The target is the bacterial molybdopterin-guanine dinucleotide biosynthesis protein A.

Target sequence: MLHIKSAKYIGDFRLWVAFDDGTSGEVDLEDKLVGPVFEPLKDKAVFSRVSVDPELETVVWPNGADLAPEFLKELHNDQIQPMQKAHG

Starting nanobody, numbered sequentially along the chain: QVQLVESGGGLVQPGGSLRLSCAASGRLFGKLLINWVRQPPGKGLEWVSGINGKSDFIVYADSVEGRFTIIRDNDKKMVYLQMTSLKTEDTAVYYCAKDQGFSGDGDYYFSSEGQGTQVTVSS

The predicted pose of the binder on its target:
């Protein structure tokens, strides 16, 4: 089971996350803050207050929202692969 | 590990009231944001309401706001959904669940291990 060891706010809606499998990297959550639980995190003053809960072993925000480590890993992997900007 | 068991459903007339219960087990319950979701007959899951561990963040779907109240009692490891002014469109199986994440298209992934509790609103 994948866990988050640490997370750091690095501006905008981005985090630097370290996983317990020894990998780490940036994730950009700007397009993922949807729905009633996550939309309040579009306020950067709220988003930047992310922490890693030592019992849940993942990122959590002040309203109690959390994200699965597997989701963050997949997002990171998708974001480091070059995407052709064929439409723009 | 958190296990969630729903109860309190039943048959009520339109305009009636009903209170659903979500009994939890597990050490981490008090830290988890808990949701009520529902599945109307022949349809997919619909998010209803959420409450965080401290009960200082509470949200409702537009369709139930003003009629439903979500309540949490961490000492008893319970979450409740007080429903009033029930309508036939509230007929569904109701589940309590924690968030696990969401898809890139905005769909929520909910973990629910209970059988749910049936609410039937029928004139």
């Amino acid at each position: 089971m994948l866990h988050i060891k640490s997370a750091k706010y690095i501006g905008d809606f981005r985090l630097w996350v370290a996983f317990d499998d020894g990998t780490s990297g940036e994730v950009d959550l700007e397009d993922k803050l949807v729905g009633p639980v996550f939309e309040p995190l579009k306020d950067k003053a709220v988003f930047s207050r992310v922490s890693v809960d030592p019992e849940l072993e993942t990122v959590v925000w002040p309203n109690g929202a959390d994200l699965a480590p597997e989701f963050l890993k997949e997002l990171h992997n998708d974001q480091i692969q070059p995407m052709q900007k064929a439409h723009g | 590990q958190v296990q969630l068991v729903e109860s309190g459903g039943g048959l009520v007339q339109p305009g009636g009231s009903l209170r659903l219960s979500c009994a939890a087990s597990g050490r981490l319950f008090g830290k988890l944001l808990i949701n009520w979701v529902r599945q109307p007959p022949g349809k997919g899951l619909e998010w209803v309401s959420g409450i965080n561990g401290k009960s200082d963040f509470i949200v409702y779907a537009d369709s139930v706001e003003g009629r439903f109240t979500i309540i949490r009692d961490n000492d008893k490891k319970m979450v409740y959904l007080q429903m009033t002014s029930l309508k036939t469109e509230d007929t569904a199986v109701y589940y309590c669940a924690k968030d696990q994440g969401f898809s890139g298209d905005g769909d929520y992934y909910f973990s629910s291990e209970g059988q749910g509790t049936q609410v039937t609103v029928s004139s």

All structures and outcomes here are computed predictions, and none has been checked by experiment.

Step 1, L32A+F57L, underperforms the starting design in silico by a wide margin. Binder L32 originally rests against target L56, and binder F57 against target V37, P40 and N63. With both side chains smaller, the nanobody has no reliably predicted placement. Lost hydrophobic packing is a plausible cause, though neither swap can be singled out.

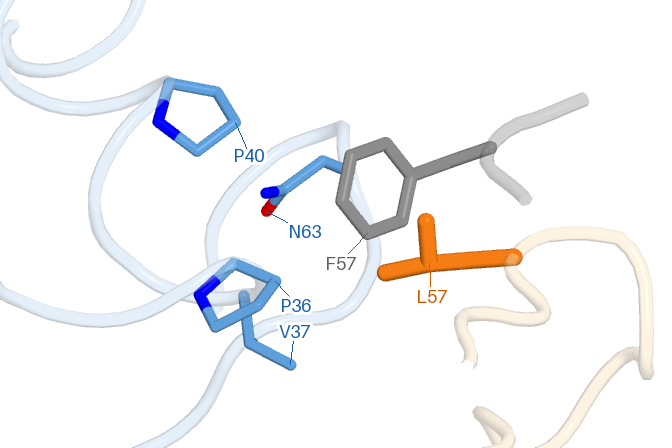
F57L near target P36, V37, P40 and N63, with the old side chain gray, the new one orange and target residues blue. These views use one predicted model apiece and draw its polar contacts as dashes; only those that persist from model to model count as bonds in the text.

Step 2, L33M+F57R, is predicted to weaken binding greatly. Binder L33 sits against target V37 and G64, so both swaps disturb the packing around V37, and no convincing complex emerges. Methionine is more flexible than leucine, while arginine brings charge to a largely nonpolar patch.

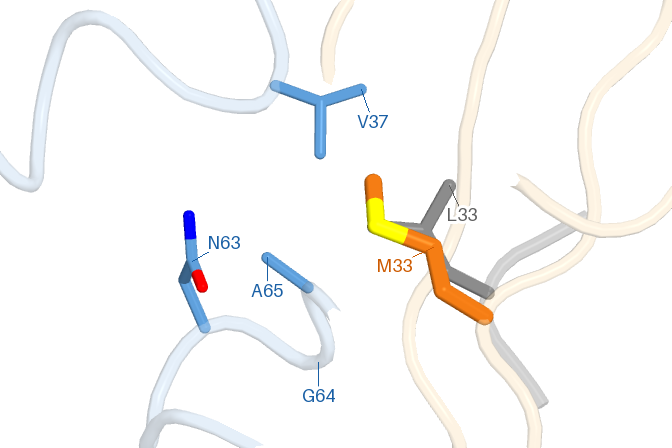
L33M beside target V37, N63, G64 and A65.

In step 3, L33K+N35R underperforms badly in silico. Binder N35 only grazes target V37, next to the patch that binder L33 covers. Two long, positive side chains may be hard to accommodate there, and the binding mode becomes uncertain.

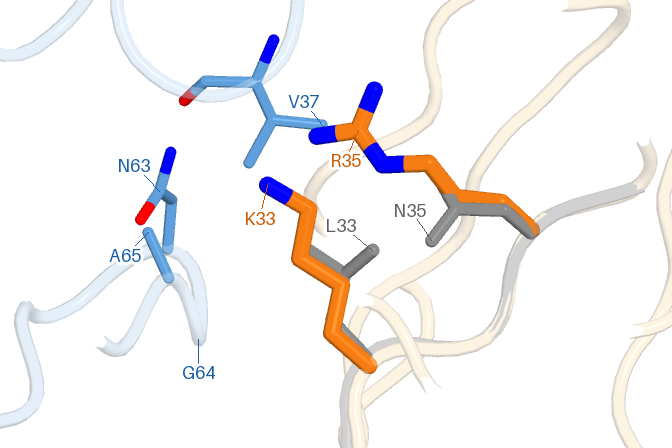
L33K+N35R laid onto the earlier pose, with target V37, N63, G64 and A65.

Step 4 makes F57R+D99I, and predicted binding weakens sharply. Binder D99 has only marginal contact with target D66, whereas the ring of binder F57 lies on target V37, P40 and N63. That makes the ring the likelier loss, but there is no dependable structure to check.

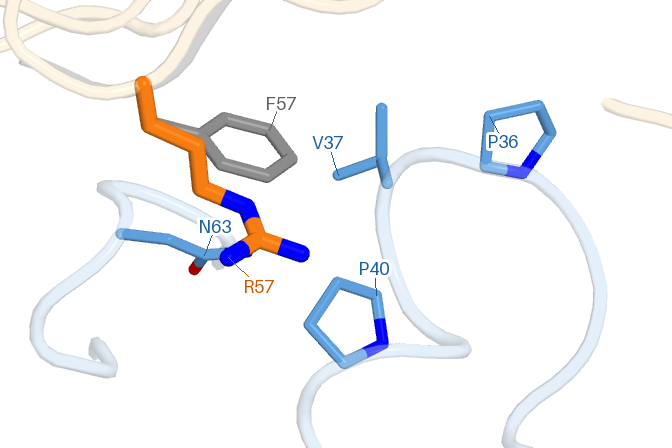
F57R superimposed on the earlier pose, with target P36, V37, P40 and N63.

Step 5, L32D+N52T, heavily underperforms in silico. Binder N52 lies against target N63 and hydrogen-bonds to its backbone, which the shorter threonine may not reach. Aspartate at binder position 32 would put a charge beside target L56 and near the acidic D66. Either could explain why the model cannot settle on a complex.

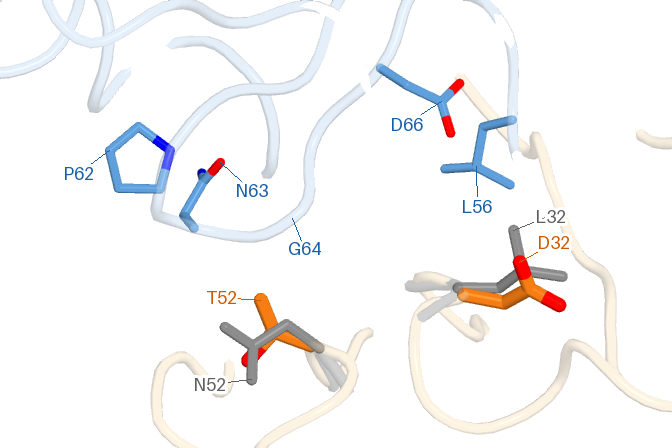
L32D+N52T laid onto the earlier pose, with target L56, P62, N63, G64 and D66.

Step 6, K31R, is predicted to weaken binding. Binder K31 forms salt bridges with target D53 and E55. Arginine keeps them, while its packing moves from D53 to E55. Its broader tip may fit less well, although such similar contacts do not really explain the drop.

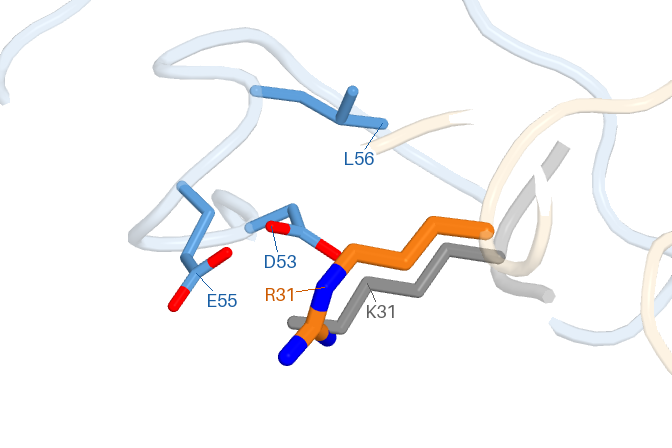
K31R beside target D53, E55 and L56.

In step 7, Q100A+F102P leaves predicted binding about unchanged, so the start remains the best design so far. Binder F102 covers target K32, V34, F38, L67 and F71, and proline retains the hydrophobic cluster of F38, L67 and F71. Binder Q100 only brushes target L67, and alanine makes no lasting contact. Binder L32 also leaves target L56. A small nonpolar ring seems enough to occupy the cluster.

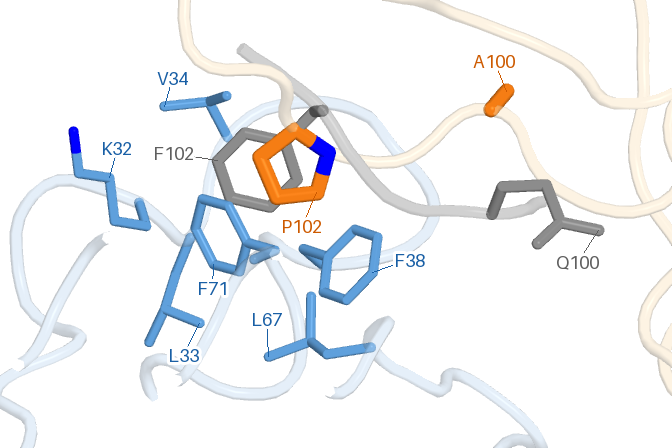
Q100A+F102P with target K32, V34, F38, L67 and F71.

Step 8, D105P, far outperforms the start in silico and becomes the best design so far. Binder D105 has no stable partner, but proline settles against target F38, L67 and F71. A compact, uncharged ring probably suits these hydrophobic side chains, and it may also stiffen the loop. The surroundings adjust: binder F102 leaves target K32 and reaches E70, while binder L32 and V59 loosen from target L56 and P36, respectively.

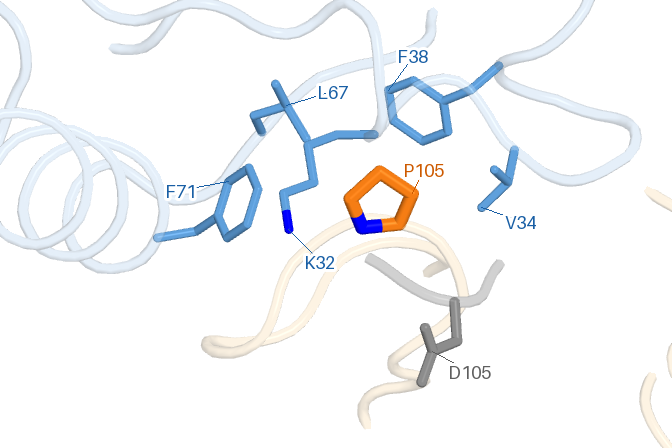
D105P with target K32, V34, F38, L67 and F71, the old binder laid onto the new pose.

Step 9, G104L+P105L, underperforms this proline design in silico. Binder G104 hardly meets target F71, and leucine in its place reaches target E74. However, binder L105 loses the hold on target F38, L67 and F71. The nanobody shifts, bringing its L32 back to target L56. Hydrophobicity alone may not replace the shape of proline, though the swap at 104 could also move the loop.

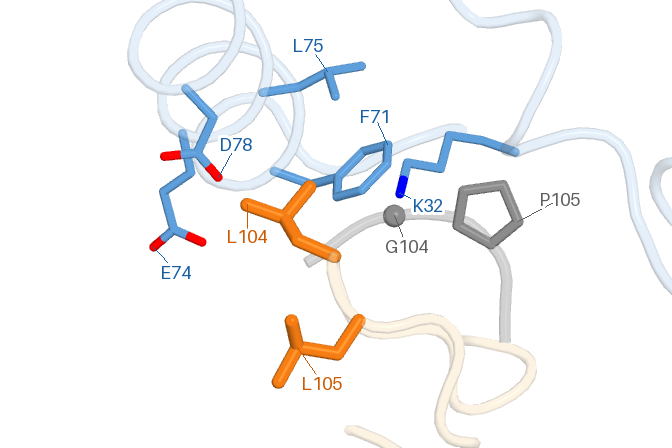
G104L+P105L with target K32, F71, E74, L75 and D78, the old binder laid onto the new pose.

With F57L+V59Y in step 10, binding is predicted to weaken severely. Leucine removes the aromatic face that meets target V37, P40 and N63, while tyrosine adds bulk where binder V59 just skims target P36. The resulting complex is too uncertain to show which matters more.

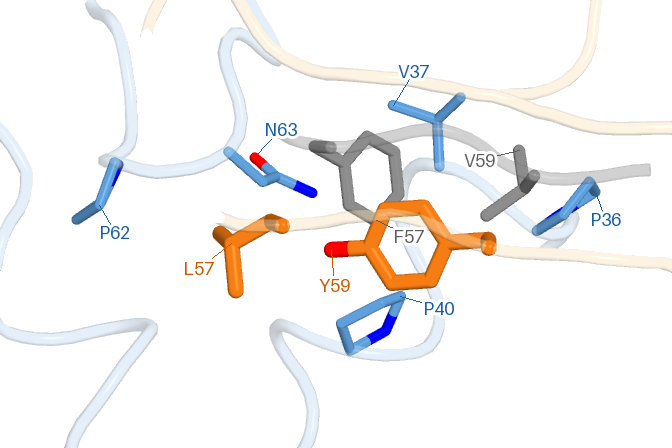
F57L+V59Y near target P36, V37, P40, P62 and N63.

Step 11, F57R+F102N, falls far short of the best design so far in silico. The binder gives up the ring lying on target V37, P40 and N63, along with the ring now resting on target E70. No trustworthy pose results, perhaps because these polar replacements cannot supply the same packing.

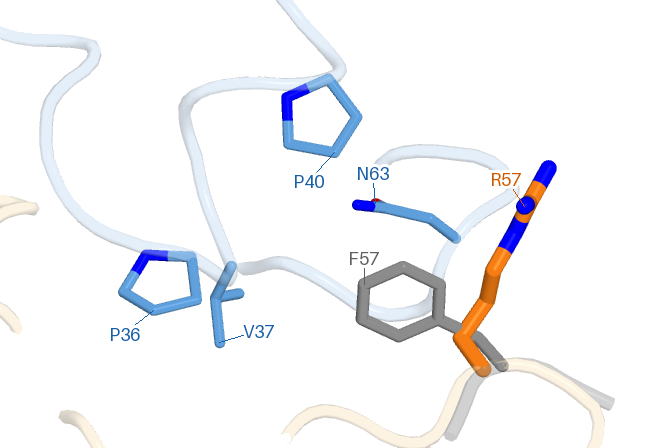
F57R beside target P36, V37, P40 and N63.

Step 12, L33R, is predicted to weaken binding drastically. This swap alone leaves the nanobody without a clear docking position. The surface at target V37 and G64 appears to favor the moderate, branched, nonpolar side chain of leucine, which also fits the earlier pairs containing methionine and lysine.

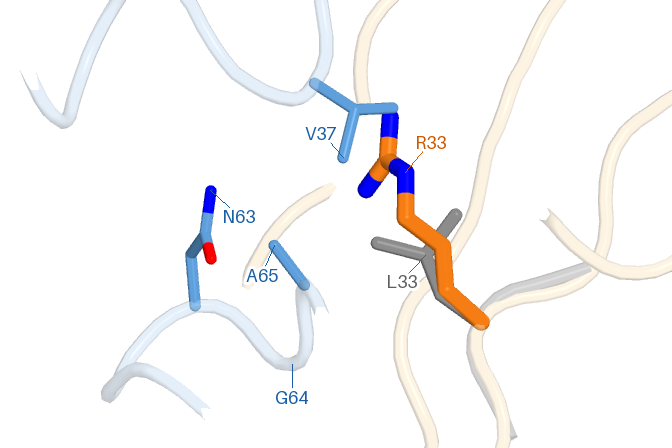
L33R overlaid on the earlier pose, with target V37, N63, G64 and A65.

In step 13, L32K underperforms in silico. Binder L32 by now only grazes target L56 and D66, whereas lysine lies along L56 and forms a salt bridge with D66. These added contacts do not account for the result. One possibility is that stripping water from the charges costs more than their pairing returns.

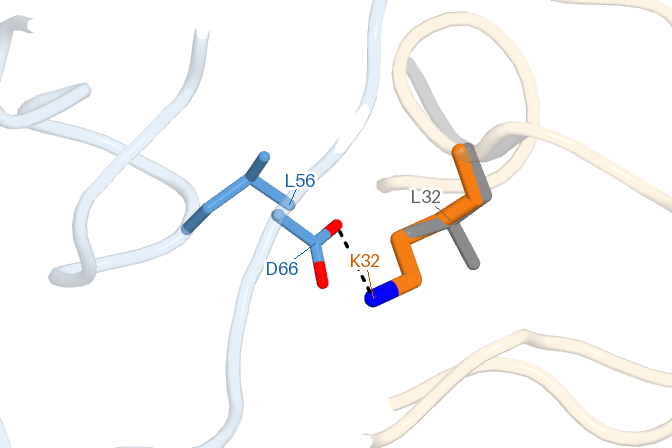
L32K with target L56 and D66.

Step 14, F57I, brings a large predicted weakening of binding. Isoleucine is hydrophobic too, yet the model no longer places the nanobody with confidence. This isolated swap suggests that target V37, P40 and N63 need a broad, flat ring, in line with the pairs that put leucine or arginine here.

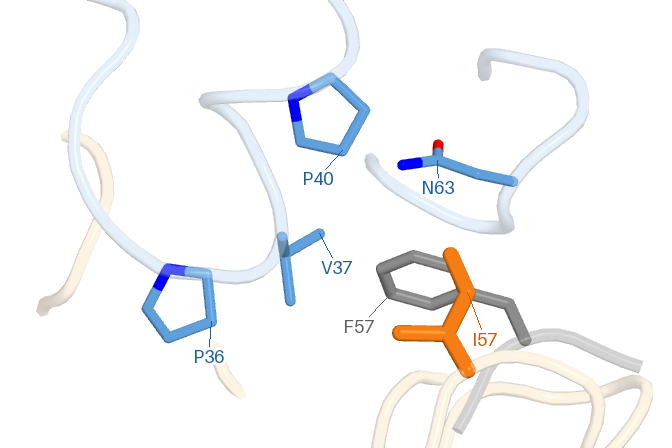
F57I near target P36, V37, P40 and N63.

Step 15, F57W+F102R, outperforms the best design so far in silico, and both swaps are carried forward with D105P. Binder W57 keeps an aromatic face on target V37 and N63, although the P40 contact goes. Binder R102 lies against target E70, as phenylalanine does, and adds a salt bridge to it. Both changes make chemical sense, but their contributions cannot be separated.

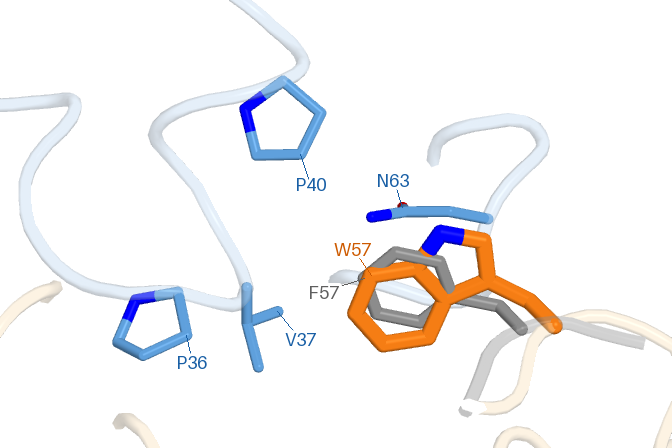
F57W near target P36, V37, P40 and N63.

Step 16, Q100G, is predicted to strengthen binding and joins the best design so far. At this stage binder Q100 touches target F38, D66 and L67, and hydrogen-bonds to D66 and the backbone of A68. Glycine trades all this for a backbone-to-backbone hydrogen bond with target A68. Its small size and flexibility may let the loop meet the target's main chain with less strain.

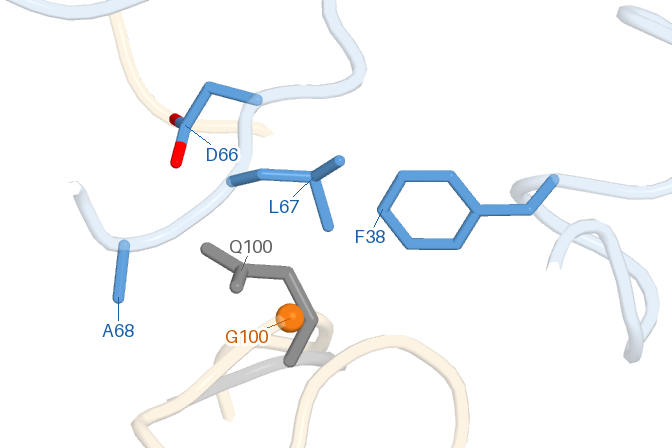
Q100G with target F38, D66, L67 and A68.

In step 17, R102Y performs about equally in silico, and arginine stays. In the G100 design, binder R102 rests on target E70 without the earlier salt bridge, and tyrosine touches both target E70 and A68. A positive charge therefore seems optional at this position.

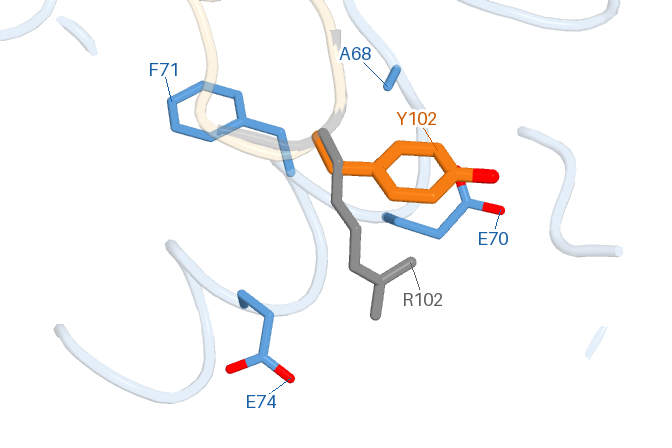
R102Y beside target A68, E70, F71 and E74.

Step 18, G100N, underperforms the best design so far in silico. Asparagine contacts and hydrogen-bonds to target D66, but the main-chain bond to target A68 disappears. As with glutamine, a polar side chain reaching D66 seems worth less than the backbone pairing that glycine allows.

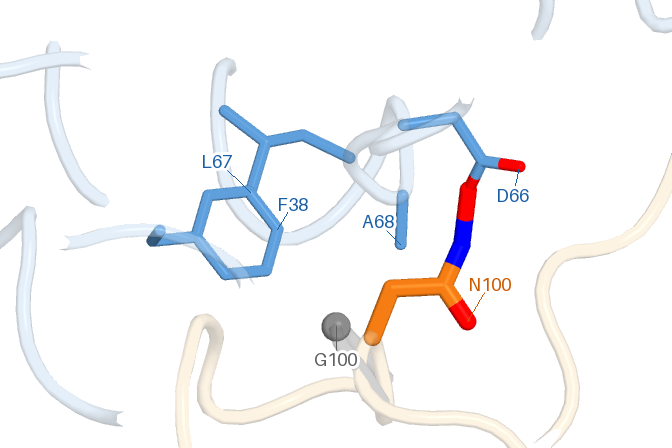
G100N with target F38, D66, L67 and A68.

The best design overall carries F57W+Q100G+F102R+D105P and far outperforms the start in silico, with a confidently predicted interface.

Final sequence: QVQLVESGGGLVQPGGSLRLSCAASGRLFGKLLINWVRQPPGKGLEWVSGINGKSDWIVYADSVEGRFTIIRDNDKKMVYLQMTSLKTEDTAVYYCAKDGGRSGPGDYYFSSEGQGTQVTVSS

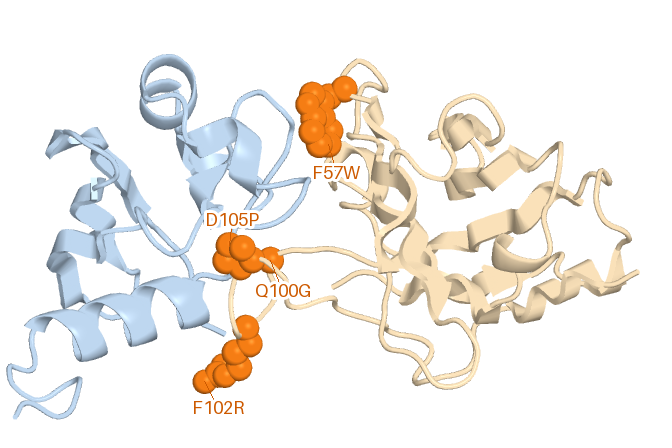
The whole final complex, with the target pale blue, the binder pale orange and side chains that differ from the start as orange spheres.

For this target, the predictions favor closely fitted nonpolar side chains on two patches. Target F38, L67 and F71 are best served by proline at binder position 105, the swap with the largest predicted gain. Around target V37, N63 and G64, the binder does best with leucine at 33 and an aromatic ring, phenylalanine or tryptophan, at 57. Binder L28 on target E55 and L56, and binder W47 on target P36, extend the packing, though neither is varied.

Among polar contacts, the predictions favor lysine at binder position 31 facing target D53 and E55, and glycine at 100 pairing with the backbone of target A68. The final model also has binder N52 bonded to the backbone of target N63, binder K98 in a salt bridge with target D66, and binder D99 against target F38, none of them tested alone. Binder position 102, beside target E70, accepts arginine or tyrosine about equally.

The predictions argue against positive charge at binder positions 32 and 33, nonaromatic residues at 57, amide side chains at 100, and paired leucines at 104 and 105. They also caution against choosing a swap just because it adds a salt bridge or hydrogen bond, since both L32K and G100N gain one with target D66 and still underperform in silico.